# A helical minibinder against Filomicrobium endonuclease III

A phenylalanine projects from a helix of Filomicrobium endonuclease III, at a site that also includes a loop tryptophan, prolines and several charged side chains. The minibinder examined here faces this site with two helices. Every structure and binding change described comes from computational assessment of predicted interfaces, and none is measured.

Target sequence: MQFDLAFMEPNPLVEVHFRLLKAHVRTHGPLGRWITFDPITQMVHAVLDGRTREDISKRAFRKLCGRFTSWDDLRHVSPDAIAYLIQPVTFADNKAAQISAALHRIHYLRGALSLDFLAGYSVEAARAWLEALPGVGPKVSAAVVNFSTLGMPALVVDSHYQRIAKRLGVVASKASDRAVDRSLARLVPGWMTTDDLQHNYFLVKRHGQTVCHHSPNCRVCVLKDLCLFGRRRCDGF

Starting binder sequence: MKLIKYILDFFDGFDIFRDEFRSISSSGDDSGDSDDDDDDKKRKRRRLFRHFLKRAAYYLSMILRELRKILRR

Modelled complex:
């Protein structure tokens, strides 16, 4: 990797990344490796994962993978049957309809159930194509291009990321989900690889789950001196 | 204030990196031609080293930027 110190500007996303990485390494050791799926498999996983506990979404994902040898088989299953199989996933009926509609739409547009053609696209074009599918928003499109065999450098922004970014003051507290995604994407430096952005996603998510949750524990937060919300709470002694 | 903060940040990672690198590499005989456990250990070591280098480069850049501000005054 080429290190060009002249292009490294002060960057709150980078500062957050390295602080959370340091805290993780101190407590848990080096970050692990993730299983990489084909783009269709990653899309199904990402839709199931939305607003659902990880253990619940993982179990539902495993049920689908265990029941069907291909996603093309799932395309022929009614949405009601899919909804039954993925219980107790949050919004199971909606997610089942979205997965079914997205698989049908891909097959209709491409003549086969495949997203591998996106490898020839820019990150922006690939995400735009995916976001035209039912159930595929900015979080799902980023997850598909980043965590799948497409391996594209895209920042994945979930509800934890949005909450933390707003609390830090990096984005406006009233910003829409799309505005948050755009603002954070502009902060991603060119030297952060797909792997770096995968690590960033998990570090920020874990921070949101364990420290910066609904009732945030700002006293132990390694980001508090960067954080508008955290400074006000700690300065309020 | 920022200069001191970045200097502290730059050096703060050395102890943690050193301790974790020693933990992964305690035997010191990782050749890379071995079972899944040795391959996983090698991959973890490479990822940790890359993260350390990127972190060091970032904070060194911040230190240099703050020094340039001081020298221009």
């Amino acid at each position: 990797m080429q290190f060009d110190l002249a292009f490294m500007e002060p960057n709150p996303l980078v500062e957050v990344h390295f602080r959370l990485l340091k805290a993780h390494v101190r407590t848990h050791g080096p970050l692990g490796r993730w299983i990489t799926f084909d783009p269709i498999t990653q899309m199904v996983h990402a839709v199931l994962d939305g607003r659902t506990r990880e253990d619940i979404s993982k179990r539902a994902f495993r049920k689908l993978c265990g029941r069907f040898t291909s996603w093309d088989d799932l395309r022929h299953v009614s949405p009601d049957a899919i909804a039954y199989l993925i219980q107790p996933v949050t919004f199971a009926d909606n997610k089942a309809a979205q997965i079914s509609a997205a698989l049908h739409r891909i097959h209709y547009l491409r003549g086969a159930l495949s997203l591998d053609f996106l490898a020839g696209y820019s990150v922006e074009a690939a995400r735009a194509w995916l976001e035209a599918l039912p159930g595929v928003g900015p979080k799902v499109s980023a997850a598909v291009v980043n965590f799948s065999t497409l391996g594209m450098p895209a920042l994945v922004v979930d509800s934890h990321y949005q909450r933390i970014a707003k609390r830090l003051g990096v984005v406006a507290s009233k910003a829409s989900d799309r505005a948050v995604d755009r603002s954070l994407a502009r902060l991603v430096p060119g030297w952060m690889t797909t792997d770096d952005l995968q690590h960033n996603y998990f570090l920020v998510k874990r921070h949101g789950q364990t420290v910066c949750h609904h009732s945030p524990n700002c006293r132990v937060c390694v980001l508090k001196d960067l954080c508008l919300f955290g400074r006000r709470r700690c300065d309020g002694f | 204030m920022k200069l001191i903060k970045y200097i502290l940040d730059f050096f703060d990672g050395f102890d943690i990196f050193r301790d974790e690198f020693r933990s992964i590499s305690s035997s010191g005989d990782d050749s890379g031609d071995s079972d899944d456990d040795d391959d996983d250990k090698k991959r973890k070591r490479r990822r940790l080293f890359r993260h350390f280098l990127k972190r060091a480069a970032y904070y060194l850049s911040m230190i240099l930027r703050e020094l340039r501000k001081i020298l221009r005054r």

Initially, binder helix 1 runs past target E15, K22, V25 and P30. Helix 2 covers target F18, the M8 to N11 loop and the region around W191. Each variant is compared with the baseline, the best design up to that point. Mutations and numbered positions always refer to the binder.

## Charged contacts around the site

The first variant combines D to M at position 9 with D to W at position 15. Binder D9 lies near the similarly charged target E15, while D15 has no stable partner. The variant's predicted affinity for the target decreases. No reliable pose emerges, so it is unclear why removing an apparent repulsion fails to help in this pairing.

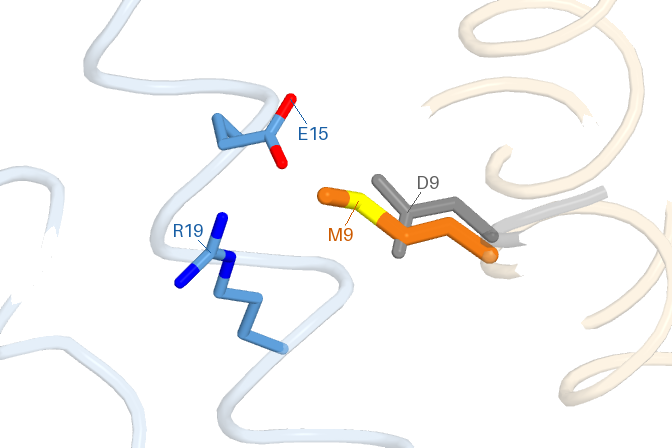
D to M at position 9, overlaid on the baseline pose, with the old side chain gray, the new one orange and target E15 and R19 blue. Here and below, any dashes link polar atoms that lie close in one sampled model; the discussion ignores those that don't recur across predictions.

L to A at position 48 accompanies R to Q at position 50. Binder L48 makes no consistent contact, whereas R50 forms a salt bridge with target D195. Modelled binding is roughly on a par with the baseline, which is retained. Neither new residue engages the target, suggesting that this salt bridge contributes little in the starting pose.

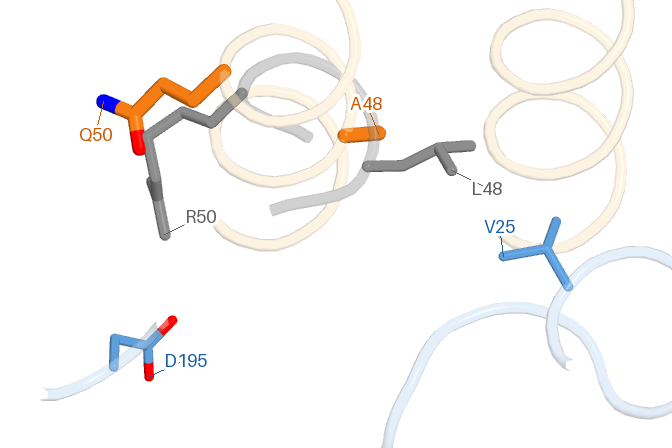
R to Q at position 50 and L to A at position 48, with target V25 and D195.

I to V at position 24 is paired with R to E at position 65. Binder I24 rests on target P30, and R65 bridges to target E9 while lying against P10. The predicted interaction suffers, and the binder cannot be placed with confidence. A carboxylate at position 65 would plausibly repel target E9, although the shorter valine may also give up packing.

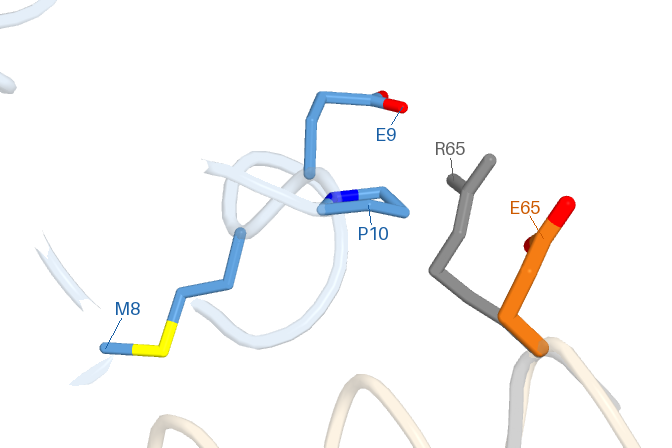
R to E at position 65, overlaid on the baseline pose beside target M8, E9 and P10.

I to V at position 16 comes with R to E at position 43. Binder I16 contacts target V25 and R26, and R43 sits near another positive charge, target R33. For this variant, computed binding deteriorates. Its pose is uncertain, but reduced hydrophobic contact at position 16 may outweigh any benefit from reversing the charge.

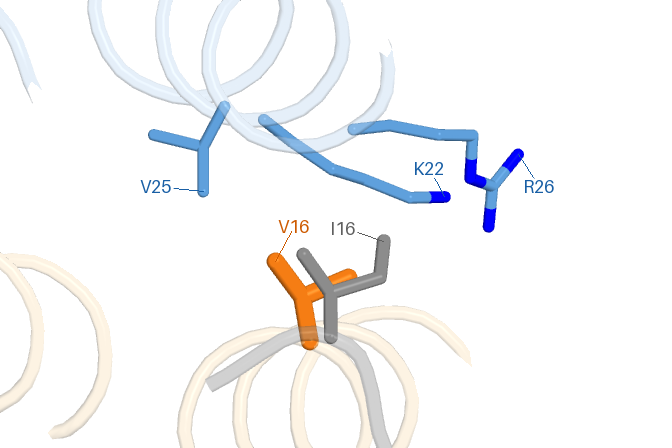
I to V at position 16, overlaid on the baseline pose beside target K22, V25 and R26.

## The aromatic patch and its surroundings

K to M at position 44 is combined with R to L at position 55. Binder K44 has no regular partner, and R55 lies against target F18. Predicted binding rises sharply, and this variant becomes the baseline.

Binder M44 now meets target R33, and L55 touches both target F18 and W191. The pose shifts: binder Y6 hydrogen bonds to target E15, and binder D9 leaves that glutamate to pair with target K22. Leucine probably suits the aromatic patch because it covers the rings without burying a charge, though the two mutations are not tested separately.

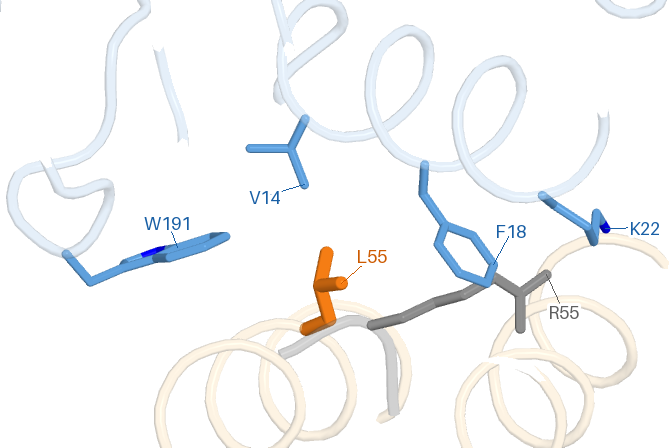
R to L at position 55, with target V14, F18, K22 and W191.

E to K at position 20 is joined by Y to N at position 59. Binder E20 contacts target P30 and hydrogen bonds to the L31 backbone, while binder Y59 leans on target F18. Predicted affinity decreases greatly, with no dependable pose. Lysine cannot accept a hydrogen bond as glutamate does, and asparagine lacks tyrosine's broad ring, so either could be responsible.

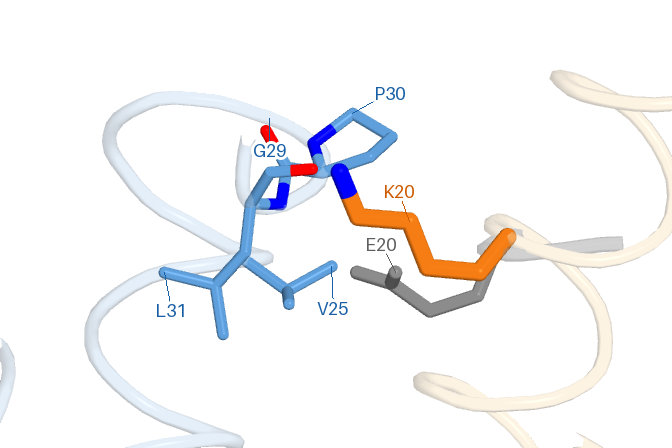
E to K at position 20, overlaid on the baseline pose beside target V25, G29, P30 and L31.

Another variant carries R to E at position 50 and M to R at position 62. Binder R50 now only grazes target W191 and T193, whereas M62 nestles against target M8, E9 and P10. The computed result is a large loss of binding, and the placement is unresolved. Arginine may fit the loop less well than nonpolar methionine, and the new glutamate may be unwelcome near target D195 and D196.

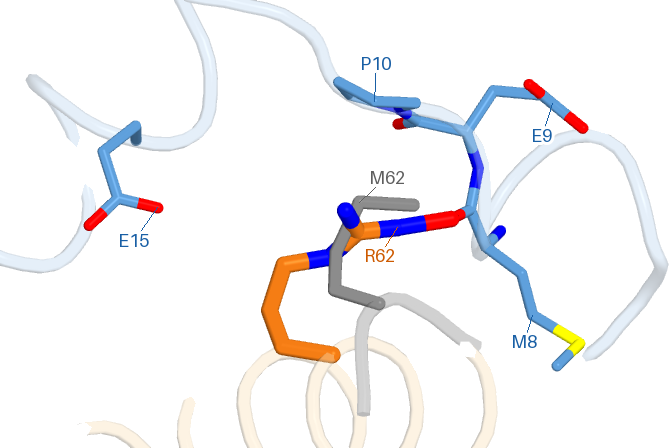
M to R at position 62, with target M8, E9, P10 and E15.

M to E at position 44 accompanies H to R at position 51. Binder M44 touches target R33, and H51 hydrogen bonds to target D196. The modelled interaction benefits, and both mutations are carried forward. Binder E44 only brushes target R33, R51 reaches target L21, and binder K54 gains a salt bridge to target D196. A long cationic side chain may suit this mixed nonpolar and acidic surface, although the gain belongs to the pair.

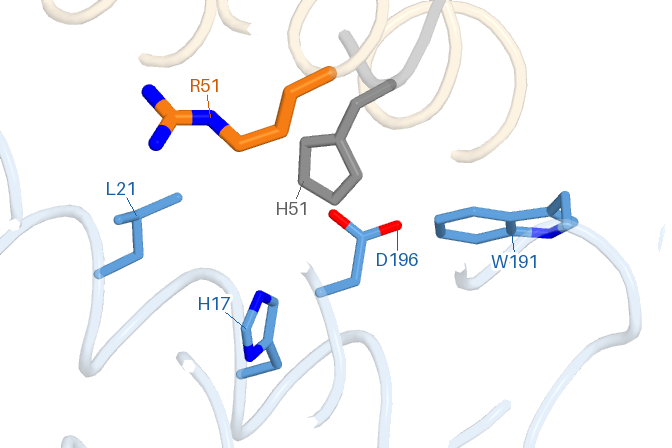
H to R at position 51, with target H17, L21, W191 and D196.

## The proline-containing loops

E to D at position 20 is paired with R to K at position 65, preserving both charges. Binder E20 lies against target V25 and P30, while R65 contacts target F7 and P10 and bridges to E9. Binding is expected to deteriorate markedly. Binder K65 keeps the salt bridge, but D20 no longer reaches target P30, and helix 1 loses contacts with target E15 and F18. Side-chain length and shape therefore appear to matter beyond charge.

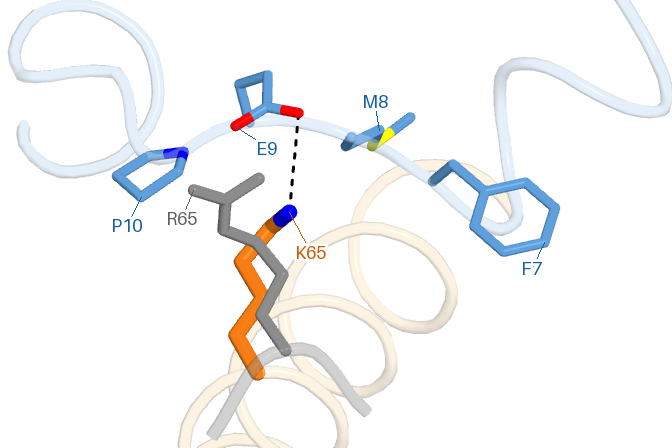
R to K at position 65, with target F7, M8, E9 and P10.

E to F at position 20 comes with S to R at position 61. Binder E20 meets target V25 and P30, and S61 hydrogen bonds to the backbone of target M8. Predicted binding drops steeply. Binder F20 finds no lasting contact, while R61 bonds to the target F7 backbone instead. Binder D9 and D12 also leave target F18, so new polar contacts on helix 2 may not compensate for a loosened helix 1.

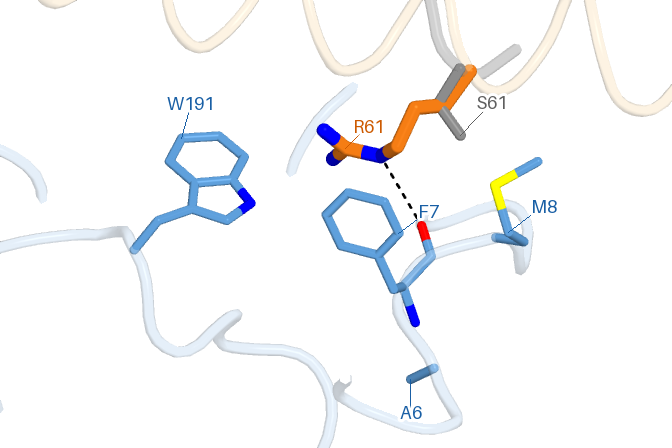
S to R at position 61, with target A6, F7, M8 and W191.

K to E at position 5 and R to L at position 65 replace residues that form salt bridges with target D225 and E9, respectively. The variant's computed affinity decreases. Binder E5 now places a negative charge beside target D225, and L65 only skims target M8 and P10. Losing both charge pairs is a likely explanation.

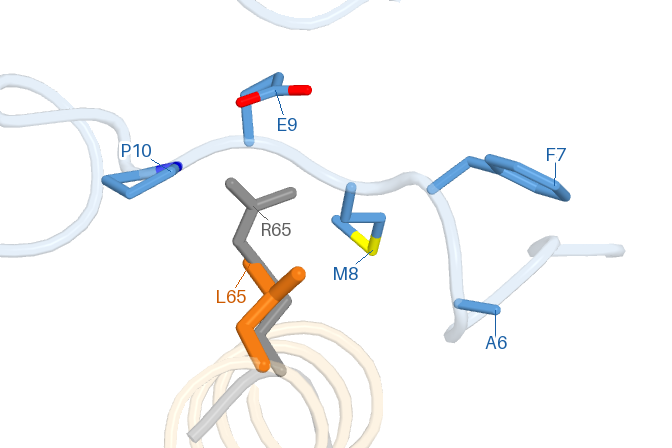
R to L at position 65, with the target stretch from A6 to P10.

## Along the central target helix

G to L at position 13 is combined with L to V at position 55. Binder G13 scarcely reaches target F18, while L55 sits against it. The prediction is a gain in binding, and the variant becomes the baseline. Binder L13 contacts target F18, V55 meets target F18 and W191, and binder D9 switches its salt bridge from target K22 to R19. Adding bulk on one helix while trimming the other may enclose the phenylalanine more snugly. Leucine also favors helix formation more than glycine does.

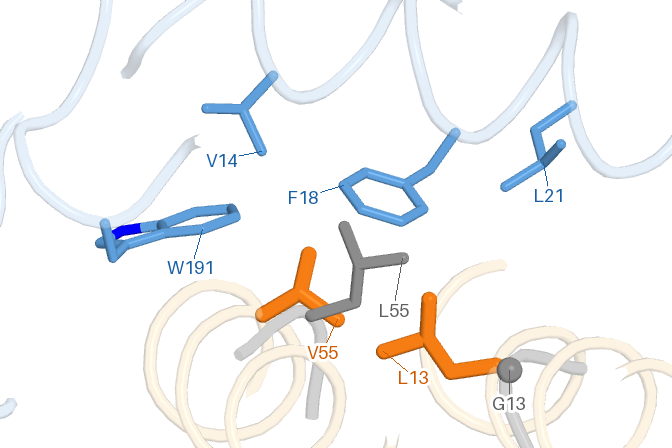
L to V at position 55 and G to L at position 13, with target V14, F18, L21 and W191.

K to R at position 5 accompanies E to V at position 20. Binder K5 touches target D225, and E20 rests on target P30. The predicted interaction suffers severely. Binder R5 bridges to target D225 but also approaches the positive target R19. Binder V20 still touches the proline, while R47 loses a salt bridge to target D196. Repulsion or removal of the glutamate may contribute, but the contacts do not clearly explain so large a loss.

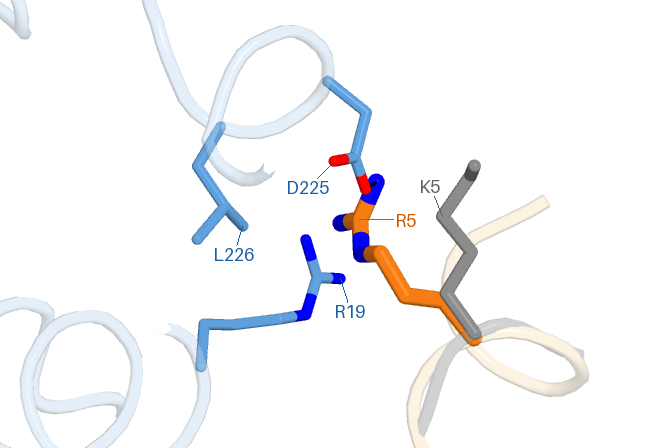
K to R at position 5, with target R19, D225 and L226.

Y to H at position 58 is paired with R to H at position 65. Binder Y58 lies among target M8, P10, N11, V14 and E15, hydrogen bonding to E15 and the N11 backbone. Binder R65 engages target E9 and P10. Modelled binding deteriorates greatly, leaving no trustworthy pose. Histidine is shorter than either residue and mostly neutral, so it probably reproduces neither tyrosine's reach nor arginine's salt bridge.

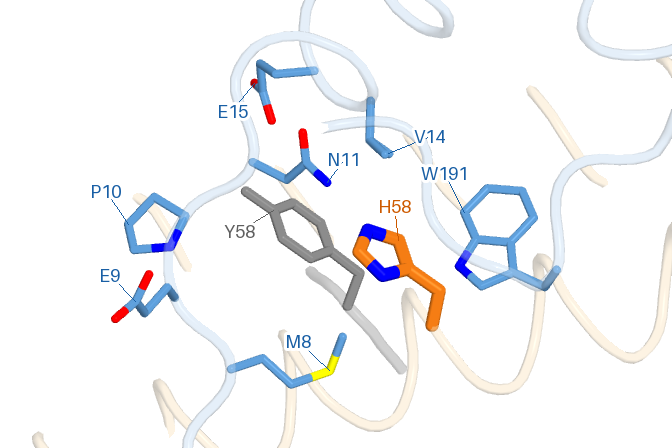
Y to H at position 58, with target residues including M8, P10, N11, V14 and E15.

Y to R at position 6 comes with A to L at position 57. Binder Y6 packs against and hydrogen bonds to target E15, and A57 makes marginal contact with target M8. Computed binding drops substantially. Binder R6 forms a salt bridge with target E15 and L57 remains peripheral, while binder D9 loses its pairing with target R19. The added positive charge may upset the neighboring network of charged residues.

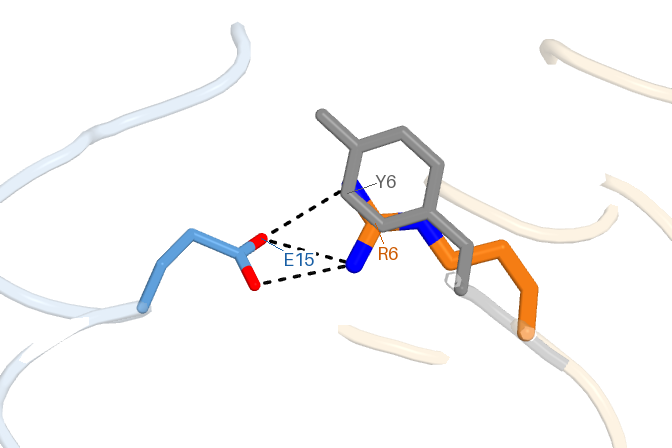
Y to R at position 6, with target E15.

E to D at position 44 is joined by Y to Q at position 58. Binder E44 sits near the similarly charged target D195, while Y58 spans the target's loop-to-helix junction from M8 to E15. Predicted affinity decreases sharply, and the binding geometry is uncertain. Glutamine can hydrogen bond but has no ring to fill the junction, which plausibly explains the loss, although an effect at position 44 cannot be excluded.

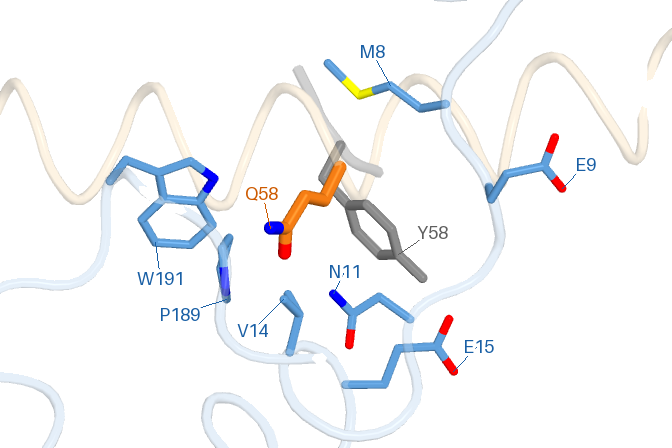
Y to Q at position 58, overlaid on the baseline pose beside target residues including M8, N11, V14 and E15.

## The whole interface

The best design carries G to L at position 13, K to E at position 44, H to R at position 51 and R to V at position 55. Its interface is modelled with confidence, and its predicted binding is far better than that of the starting binder.

Final binder sequence: MKLIKYILDFFDLFDIFRDEFRSISSSGDDSGDSDDDDDDKKRERRRLFRRFLKVAAYYLSMILRELRKILRR

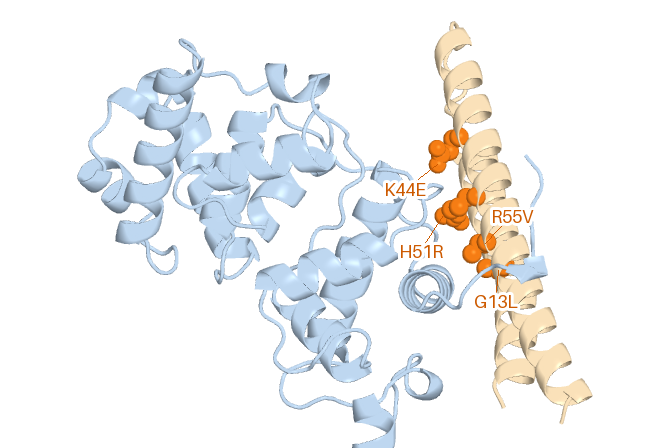
The final complex, with the target pale blue, the binder pale orange and side chains that differ from the start as orange spheres.

Because every variant contains two mutations, preferences at single positions remain inferences. At the center, the predictions favor aliphatic side chains around target F18 and W191, with leucine at position 13 and valine at position 55. Nearby, they favor arginine at position 51, which in the final model touches both rings and joins binder R47 in pairing with target D196. Position 44 shows no clear preference.

Along target M8 to E15, the predictions favor retaining tyrosine at positions 6, 58 and 59, a small serine at 61, methionine at 62 and arginine at 65 opposite target E9. On helix 1, they favor lysine at position 5, aspartate at 9 near target R19, isoleucine at 16 and glutamate at 20 against target P30.

The changes to avoid, on these predictions, are smaller polar replacements for the helix 2 tyrosines, acidic residues facing target E9 or D225, and arginine at positions 5 or 6 near target R19. Glutamate at position 20 and arginine at position 65 are best retained, since every variant altering either has weaker predicted binding, even when the charge is preserved.